An arginine on a surface loop of bacterial dihydrofolate reductase brings a positive charge and a long, packable side chain to the site described here. Nearby lie a histidine, a proline and a hydrophobic patch of leucine, phenylalanine and methionine. The binder is a helical miniprotein of 70 residues. All structures and binding effects below are computed predictions, plausible at best, and none has been measured.

Target sequence: MNNKREKKIVAIWAEDDRHLIGVKGSLPWHLPKELNHFKEMTMGQALLMGRVTFDGMNRRVLPGRDTLILTHDPQFKAEGVSIVHSVPEALSWYRQQDKSLFIVGGASIYKAFESYYDKIIKTSVHGQFEGDTYFPLRDFSSFQEISQAFFEKDENNSHDFTVTVLEKKE

Starting binder sequence: MEIILNWDQIFELLLFVDNIEEAYKKFAEAQKKNPDKGLTSEEILKIAKESYGEDSEDYKFYLDYFEKLQ

Modelled complex:
């Protein structure tokens, strides 16, 4: 009974005090604890990203995770990934396998899935950075906070950050 | 075989390794000594080898990364 709802569509991102998520296709910060958090949350699961985000990773796949690329370009090909051309196609892919699907950007991709998220994993980096790309969604009233975890800065992590987990309400 | 990465590129590679903290500390120390420029591929491979060991999967990632950039 309960096993058919174990997988989730998850938005996962990190933002600063002003909802900044990027600068010229890169992160505005380098926080190894936050990077390790991302790895731990996504390991063994599937990732969905847009072509621009994938290009920014030099078209390399992350070890231990399946990669799905959403692009309108019917000619796009890349090794080691699955390619879909629409949200309905991505959802069809999701329904035919057992892993959770983590939406990992960019901004237009986060927005394209706004009505489908079951779960939110948000990192709030406590600071203000300069950049050009912001998280596109603001209304999480249909979600309930289920946890927060605080990570204090240290010699290798220049900023405090908080991870907030939200889940879709009944 | 002398590829140069800036510091943002160097730290972004940590997305692809399993053990992030061992290499981060060494790269951050190198950045303090040379904050304006990044590192050559030889310097990066040396630090990765020291962090992970020659036979590790994480070190092999760095070898493959630079091989494919040539």
């Amino acid at each position: 009974m309960n096993n058919k709802r174990e997988k989730k569509i998850v938005a996962i991102w990190a933002e600063d005090d002003r909802h900044l998520i990027g600068v010229k296709g890169s992160l505005p910060w380098h926080l190894p604890k936050e990077l390790n958090h991302f790895k731990e949350m996504t390991m063994g699961q599937a990732l969905l990203m847009g072509r621009v985000t994938f290009d920014g990773m030099n078209r390399r796949v992350l070890p231990g995770r399946d990669t799905l690329i959403l692009t309108h370009d019917p000619q796009f090909k890349a090794e080691g990934v699955s390619i879909v051309h629409s949200v309905p196609e991505a959802l069809s892919w999701y329904r035919q396998q057992d892993k959770s699907l983590f939406i990992v950007g960019g901004a237009s991709i986060y927005k394209a899935f706004e009505s489908y998220y079951d779960k939110i994993i948000k990192t709030s980096v406590h600071g203000q950075f300069e950049g050009d790309t912001y998280f596109p969604l603001r209304d999480f009233s249909s979600f309930q906070e289920i946890s927060q975890a605080f990570f204090e800065k240290d010699e290798n992590n220049s900023h405090d950050f908080t991870v907030t987990v939200l889940e879709k309400k009944e | 075989m002398e590829i140069i990465l800036n510091w943002d590129q160097i730290f972004e590679l940590l997305l692809f390794v399993d053990n992030i903290e061992e290499a981060y500390k060494k790269f951050a120390e190198a950045q303090k000594k040379n904050p304006d420029k990044g590192l050559t591929s030889e310097e990066i491979l040396k630090i990765a080898k020291e962090s992970y060991g020659e036979d590790s999967e994480d070190y092999k990632f760095y070898l493959d990364y630079f091989e494919k950039l040539q």

Mutations are always in the binder, and the residues they contact belong to the target. Each design is built on the current lead, initially the starting binder, and its mutations are dropped unless it takes over.

The first design is Glu21→Gln/Lys25→Arg/Tyr65→Leu. Glu21 and Lys25, in helix 2, graze target Lys33 and Asn156, while Tyr65, in helix 4, hydrogen-bonds to Asn58 and rests on Arg60. Given these mutations, the variant is expected to fall short of the lead in binding. Gln21 and Arg25 stay peripheral, and Leu65 hardly reaches Arg60, so losing the ring and its hydroxyl is a likely cost.

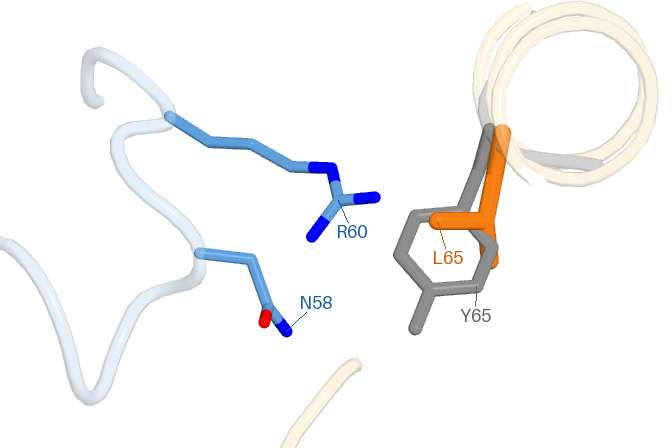
Tyr65→Leu beside Asn58 and Arg60, with the old side chain gray, the new one orange and target residues blue. Dashes in these pictures mark polar contacts in a single prediction; the text goes by what most predictions agree on, which may be fewer bonds.

Phe16→Leu/Asp64→Ser changes a helix 1 ring lying against target Met57, Arg60, Val61 and Leu62, and a helix 4 salt bridge to Arg60. The predicted verdict is greatly reduced binding. No reliable placement emerges, perhaps because both mutations weaken the hold on the same loop.

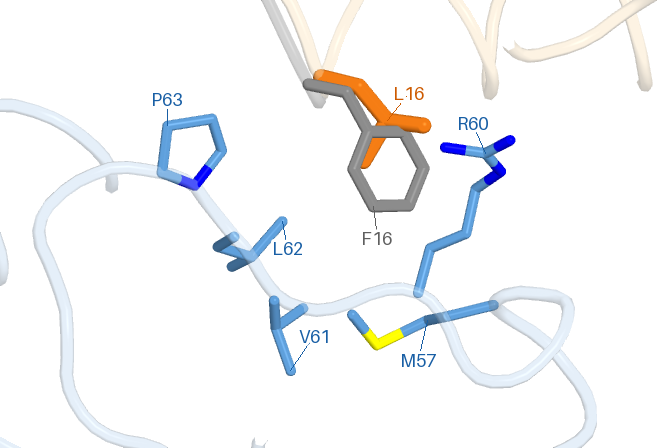
Phe16→Leu, laid onto the earlier design's pose, with target Met57 and Arg60 through Pro63.

In Asp18→Lys/Tyr65→Glu, the binder's loop residue Asp18 starts with a salt bridge and a backbone hydrogen bond to target Lys39, and Tyr65 with its contacts to Asn58 and Arg60. The variant's modelled grip is looser than before. Glu65 pairs with Arg60 but gives up Asn58, and Lys18 keeps only the backbone bond. Binder Leu15 also leaves Leu35 and Met57, so the new charge pair apparently cannot cover the losses.

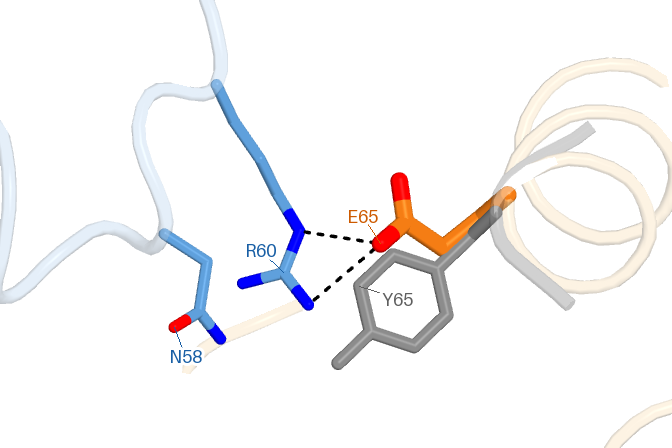
Tyr65→Glu next to target Asn58 and Arg60.

Phe11→Tyr/Phe16→Ile alters the helix 1 rings that sit on target His30 and on the Met57 to Leu62 stretch. Placed in the lead, the pair shifts predicted binding very unfavorably, and the binder's position becomes uncertain. A short, branched isoleucine may not span the surface that Phe16 covers, though either mutation could contribute.

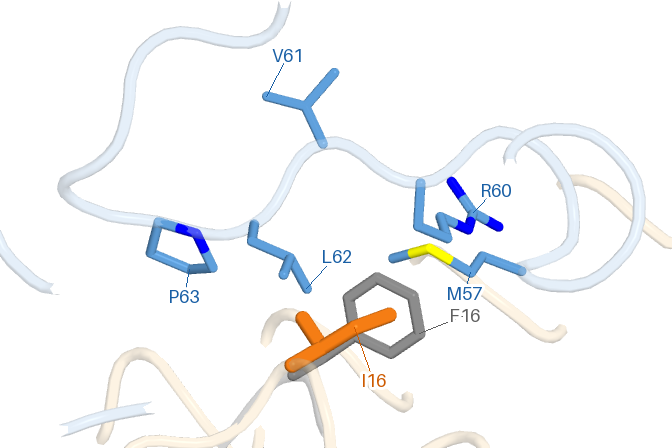
Phe16→Ile with target Met57 and Arg60 through Pro63.

Phe11→Tyr/Glu12→Ile combines the same change over target His30 with removal of a neighboring hydrogen bond to Ser26. This variant is expected to surpass the lead in binding. Tyr11 lies against His30, Leu31, Pro32 and Leu35 and hydrogen-bonds to the Leu31 backbone, while Ile12 only brushes the target. Binder Trp7 also engages His30. A hydroxyl anchoring the ring to the main chain is a plausible reason, though it is not tested alone, and suspicion for the previous result moves toward Ile16. Both mutations are carried into the new lead.

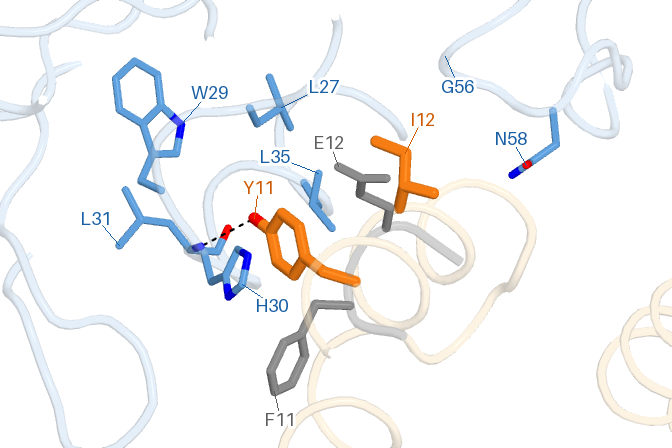
Phe11→Tyr/Glu12→Ile among target Leu27, Trp29, His30, Leu31, Leu35, Gly56 and Asn58.

Leu14→Tyr/Lys25→Arg replaces a helix 1 leucine that now meets target Leu35 and a lysine at the fringe of Asn156. The computed verdict is reduced binding. Tyr14 makes only glancing contact, Arg25 adds nothing, and binder Trp7 lets go of His30. The larger ring may disturb how helix 1 sits.

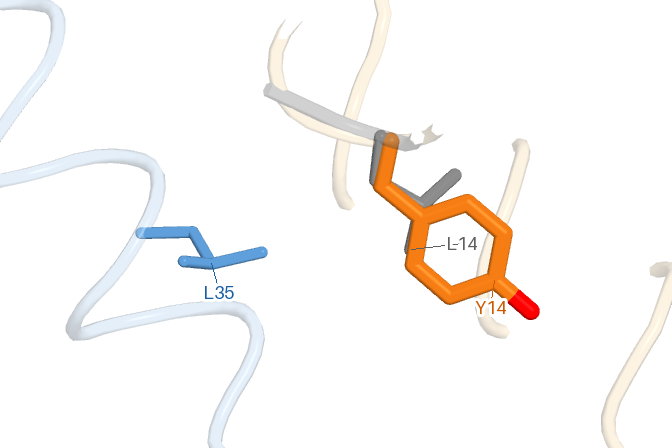
Leu14→Tyr beside target Leu35.

Trp7→Lys/Tyr11→Gln/Tyr24→Leu removes the binder's rings on target His30, on the His30 to Leu35 stretch, and on Pro32 and Asn156, respectively. The predicted grip is far looser, with no dependable docking. Histidine and proline both pack well against aromatic faces, which these replacements lack.

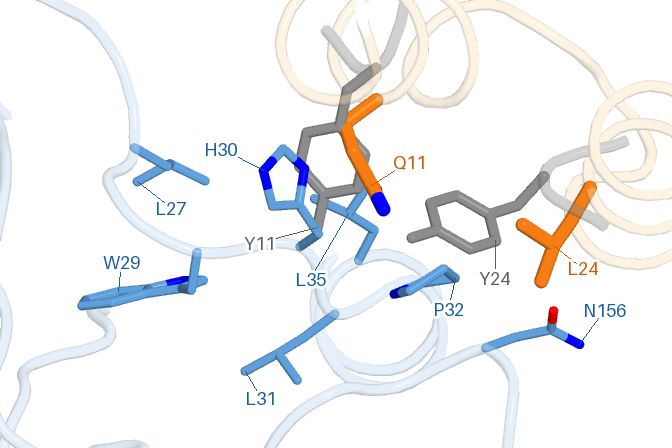
Tyr11→Gln and Tyr24→Leu around target Leu27, Trp29 through Pro32, Leu35 and Asn156.

In Phe16→Asp/Tyr24→Gln/Tyr65→Phe, the outgoing residues cover the target's Met57 to Pro63 stretch, Pro32 and Asn156, and Asn58 and Arg60, in that order. Together the mutations move modelled binding sharply downward, leaving no trustworthy pose. A carboxylate on a largely nonpolar surface is probably costly, even with Arg60 close by.

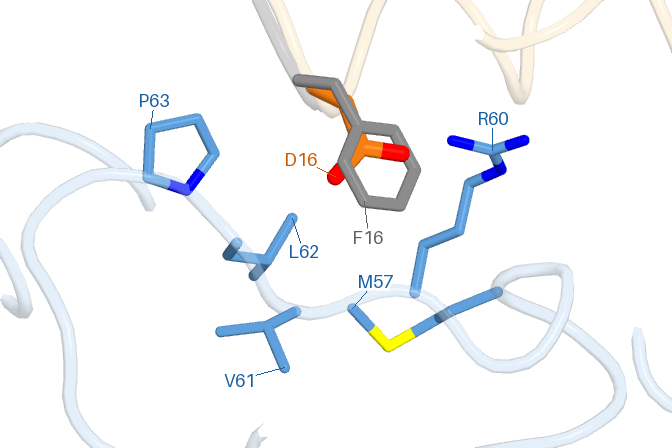
Phe16→Asp, superimposed on the earlier design's pose, with target Met57 and Arg60 through Pro63.

Val17→Ile/Tyr24→Ile changes a loop residue that just reaches target Lys39 and the helix 2 ring on Pro32 and Asn156. Given this pair, binding is expected to fall far short of the lead, and the complex is poorly defined. Since the change at 17 is conservative, loss of the ring is the likelier cause.

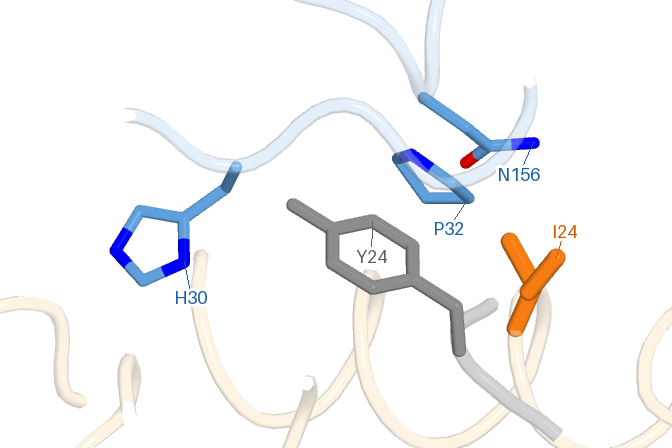
Tyr24→Ile near target His30, Pro32 and Asn156.

Tyr11→Glu/Leu15→Phe swaps the tyrosine bonded to the target's Leu31 backbone and a helix 1 leucine resting on Leu35. The predicted verdict is much weaker binding. Phe15 reaches Leu35, Phe38 and Met57, but Glu11 holds only His30, and binder Trp7 and Asp8 each lose contact of some kind with that histidine. Extra hydrophobic packing seemingly cannot replace the tyrosine.

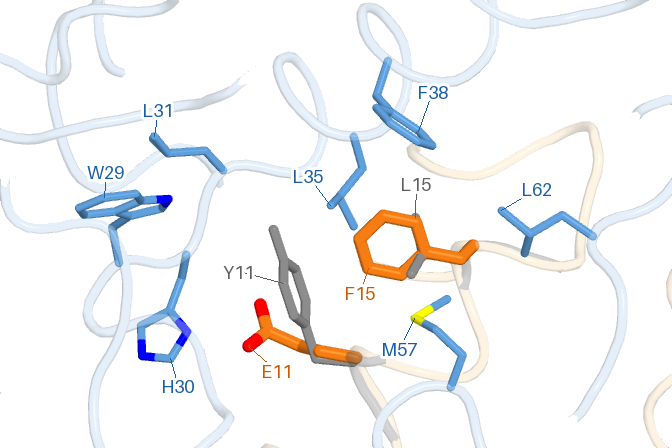
Tyr11→Glu/Leu15→Phe among target Trp29, His30, Leu31, Leu35, Phe38, Met57 and Leu62.

Phe16→Trp/Ile20→Val/Tyr24→His alters the ring on the target's Arg60 loop, the helix 2 isoleucine against Pro32, Leu35, Asn36 and Lys39, and the tyrosine on Pro32 and Asn156. The computed grip is far looser, and no convincing arrangement is found. Keeping rings at 16 and 24 is not enough here, perhaps because their shapes differ or because valine leaves a gap.

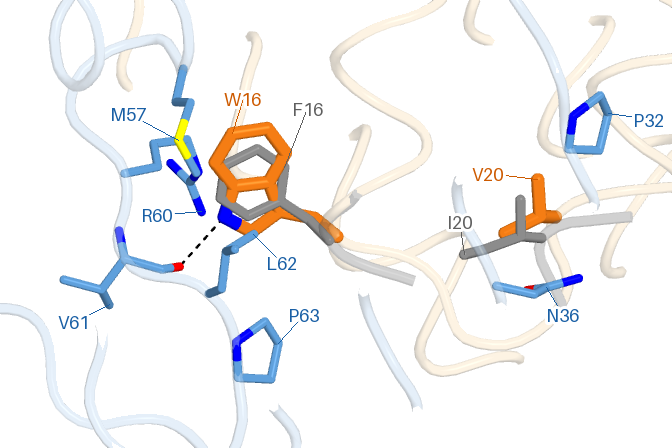
Phe16→Trp and Ile20→Val with target Pro32, Asn36, Met57 and Arg60 through Pro63.

Tyr11→Ile/Phe16→Met/Tyr24→Arg exchanges the rings facing target Leu31, the Arg60 loop and Pro32. In the lead, this set shifts predicted binding steeply downward and leaves the docking unresolved. Methionine stays hydrophobic, but losing flat surfaces across the whole interface is probably too much.

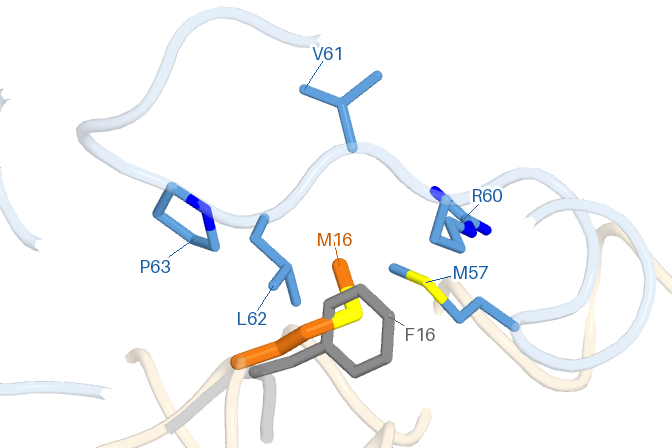
Phe16→Met against target Met57 and Arg60 through Pro63.

In Asp8→Arg/Glu21→Ser/Tyr24→Phe, helix 1 residue Asp8 begins hydrogen-bonded to target His30, Glu21 lies on Pro32 and Lys33, and Tyr24 on Pro32 and Asn156. The variant is expected to bind less well than the lead. Phe24 keeps the tyrosine's partners and adds His30, but Arg8 turns to the Leu27 backbone and Ser21 merely skims Asn36. The contacts forfeited at 8 and 21 may explain the drop.

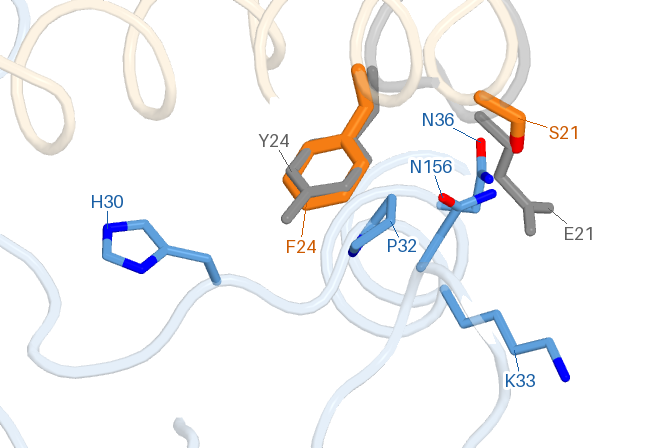
Tyr24→Phe and Glu21→Ser near target His30, Pro32, Lys33, Asn36 and Asn156.

Ile10→Val/Ser51→Ile/Lys68→Glu changes residues in helices 1 and 3 that have no lasting target contact, plus a helix 4 lysine whose charge sits close to target Arg60. The predicted verdict is improved binding. Glu68 forms a salt bridge with Arg60 as binder Asp64 loses its own, and Val10 and Ile51 remain off the interface. Turning repulsion into attraction is the likeliest reason, although the other two could act through the fold. All three pass into the new lead.

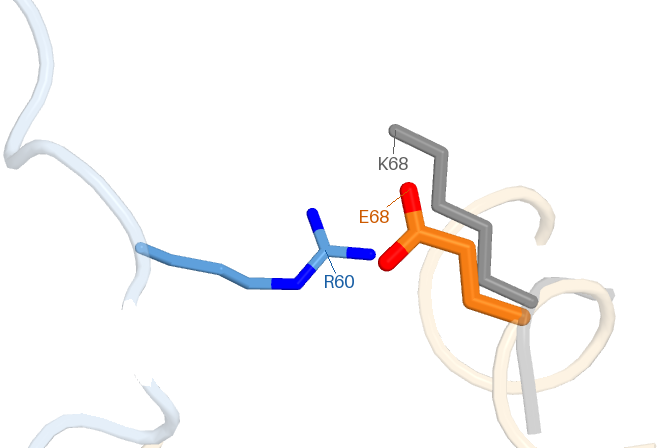
Lys68→Glu beside target Arg60.

Glu21→Tyr/Asp64→Thr/Tyr65→Gln replaces a glutamate on target Pro32 and Lys33, close to the like-charged Asp154, an aspartate now barely reaching Arg60, and the ring on Asn58 and Arg60. The modelled grip is much looser. Tyr21 hydrogen-bonds to Asp154 and Gln65 to Arg60, but Thr64 contributes no contact, the Glu68 salt bridge disappears and Tyr11 leaves Pro32. The new bonds appear to be a poor trade.

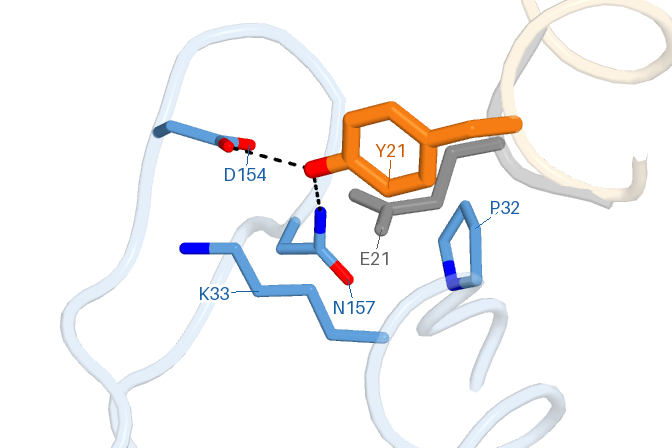
Glu21→Tyr among target Pro32, Lys33, Asp154 and Asn157.

Ile20→Phe/Tyr65→Phe enlarges the residue set against target Pro32, Leu35 and Lys39 and takes the hydroxyl off the ring on Asn58 and Arg60. Placed in the lead, the pair shifts predicted binding unfavorably. Phe65 keeps both partners, whereas Phe20 touches Leu35 and Asn36, and binder Tyr11 and Phe16 lose Pro32 and Pro63. Bulk at 20 may push the surfaces out of register.

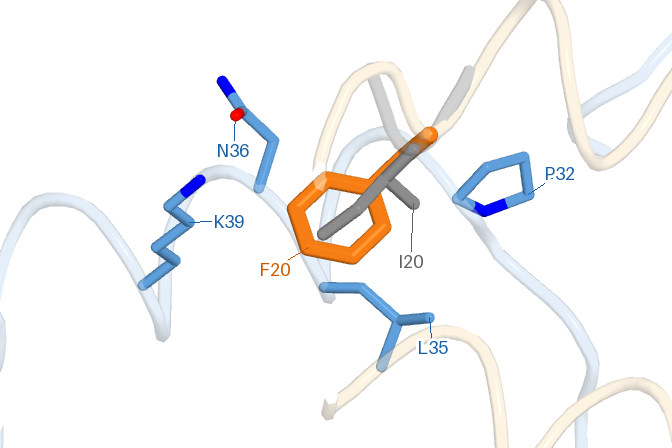
Ile20→Phe with target Pro32, Leu35, Asn36 and Lys39.

Tyr11→Ile/Leu13→Asn/Phe61→Ala changes the tyrosine spanning target His30 to Leu35, along with residues in helices 1 and 4 that graze Asn58 and Arg60. Given these mutations, binding is expected to fall short of the lead. Asn13 hydrogen-bonds to Arg60, but Ala61 is out of contact and Ile11 retains only His30. The tyrosine's reach and backbone bond are probably missed.

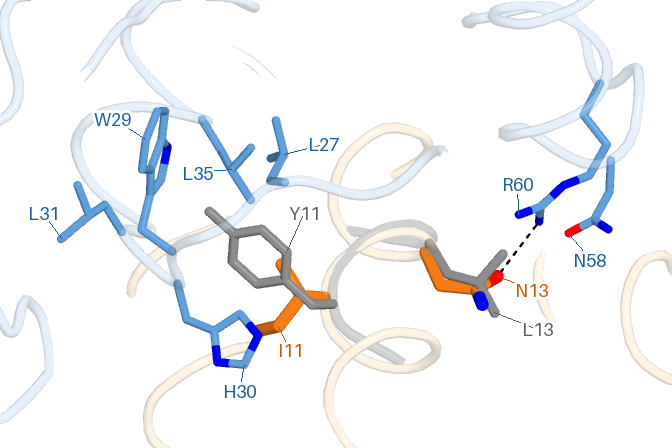
Tyr11→Ile/Leu13→Asn near target Leu27, Trp29, His30, Leu31, Leu35, Asn58 and Arg60.

Trp7→Tyr/Tyr65→Gln alters the indole that packs against and hydrogen-bonds to target His30, and the ring on Asn58 and Arg60. The computed verdict is reduced binding. Tyr7 packs without the bond, although binder Tyr24 gains one to His30. Gln65 again bonds to Arg60 while the Glu68 salt bridge is lost, suggesting that the ring helps position the arginine.

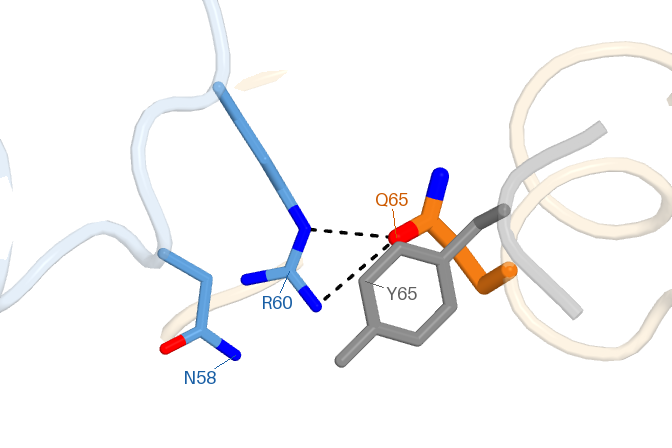
Tyr65→Gln beside target Asn58 and Arg60.

Asp8→Tyr/Asp18→Lys removes a hydrogen bond to target His30 and a salt bridge to Lys39. The predicted grip is looser than before. Tyr8 settles on Gly25, Ser26 and Leu27, Lys18 hardly meets Lys39, and binder Trp7 loses its bond to His30. New packing, and a salt bridge from binder Glu21 to Lys33, apparently fail to repay those polar contacts.

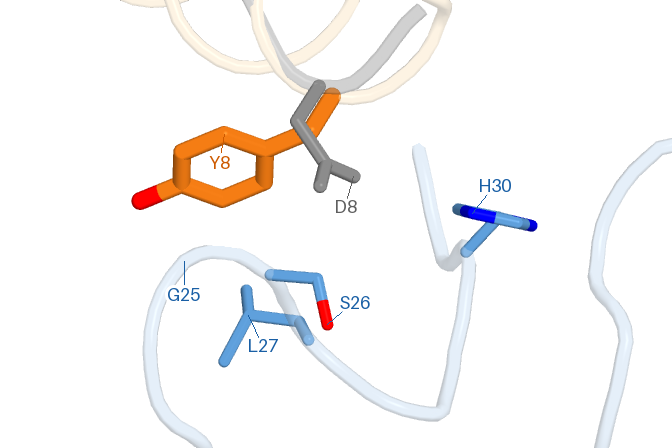
Asp8→Tyr with target Gly25, Ser26, Leu27 and His30.

The best design overall is the current lead, Ile10→Val/Phe11→Tyr/Glu12→Ile/Ser51→Ile/Lys68→Glu. It has a confidently modelled interface and is predicted to bind far better than the starting binder.

Its sequence: MEIILNWDQVYILLLFVDNIEEAYKKFAEAQKKNPDKGLTSEEILKIAKEIYGEDSEDYKFYLDYFEELQ

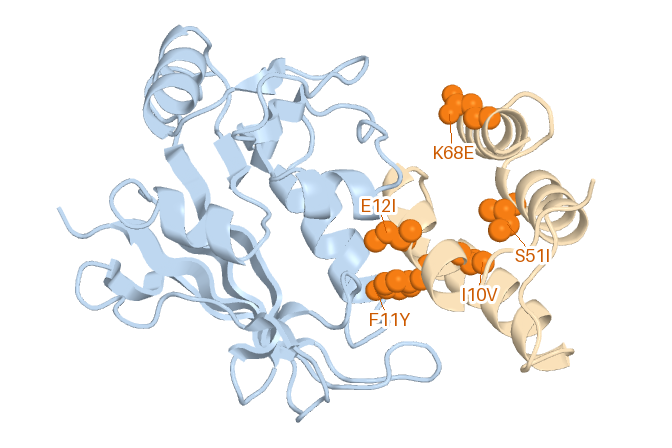
The whole final complex, with the target pale blue, the binder pale orange and side chains that differ from the start as orange spheres.

Because mutations always come in groups, the preferences at single positions are inferences. Around the target's His30 to Leu35 stretch, the predictions favor tyrosine at binder position 11, where it packs broadly and bonds to the Leu31 backbone, with Trp7 and Asp8 holding His30 and an aromatic ring, preferably Tyr24, on Pro32. Medium aliphatic side chains, Leu15 and Ile20, suit target Leu35, and an acidic residue at 18 suits Lys39. On the target's Arg60 loop, they favor Phe16, Tyr65 and a glutamate at 68.

The predictions argue against replacing Phe16, since every design that does so loses a defined pose, and against giving up the tyrosine at 11 or the rings at 24 and 65. They also disfavor extra bulk at 14 or 20, and lysines facing target Lys39 or Arg60. A new hydrogen bond or salt bridge is unlikely to help if it costs the aromatic packing around it.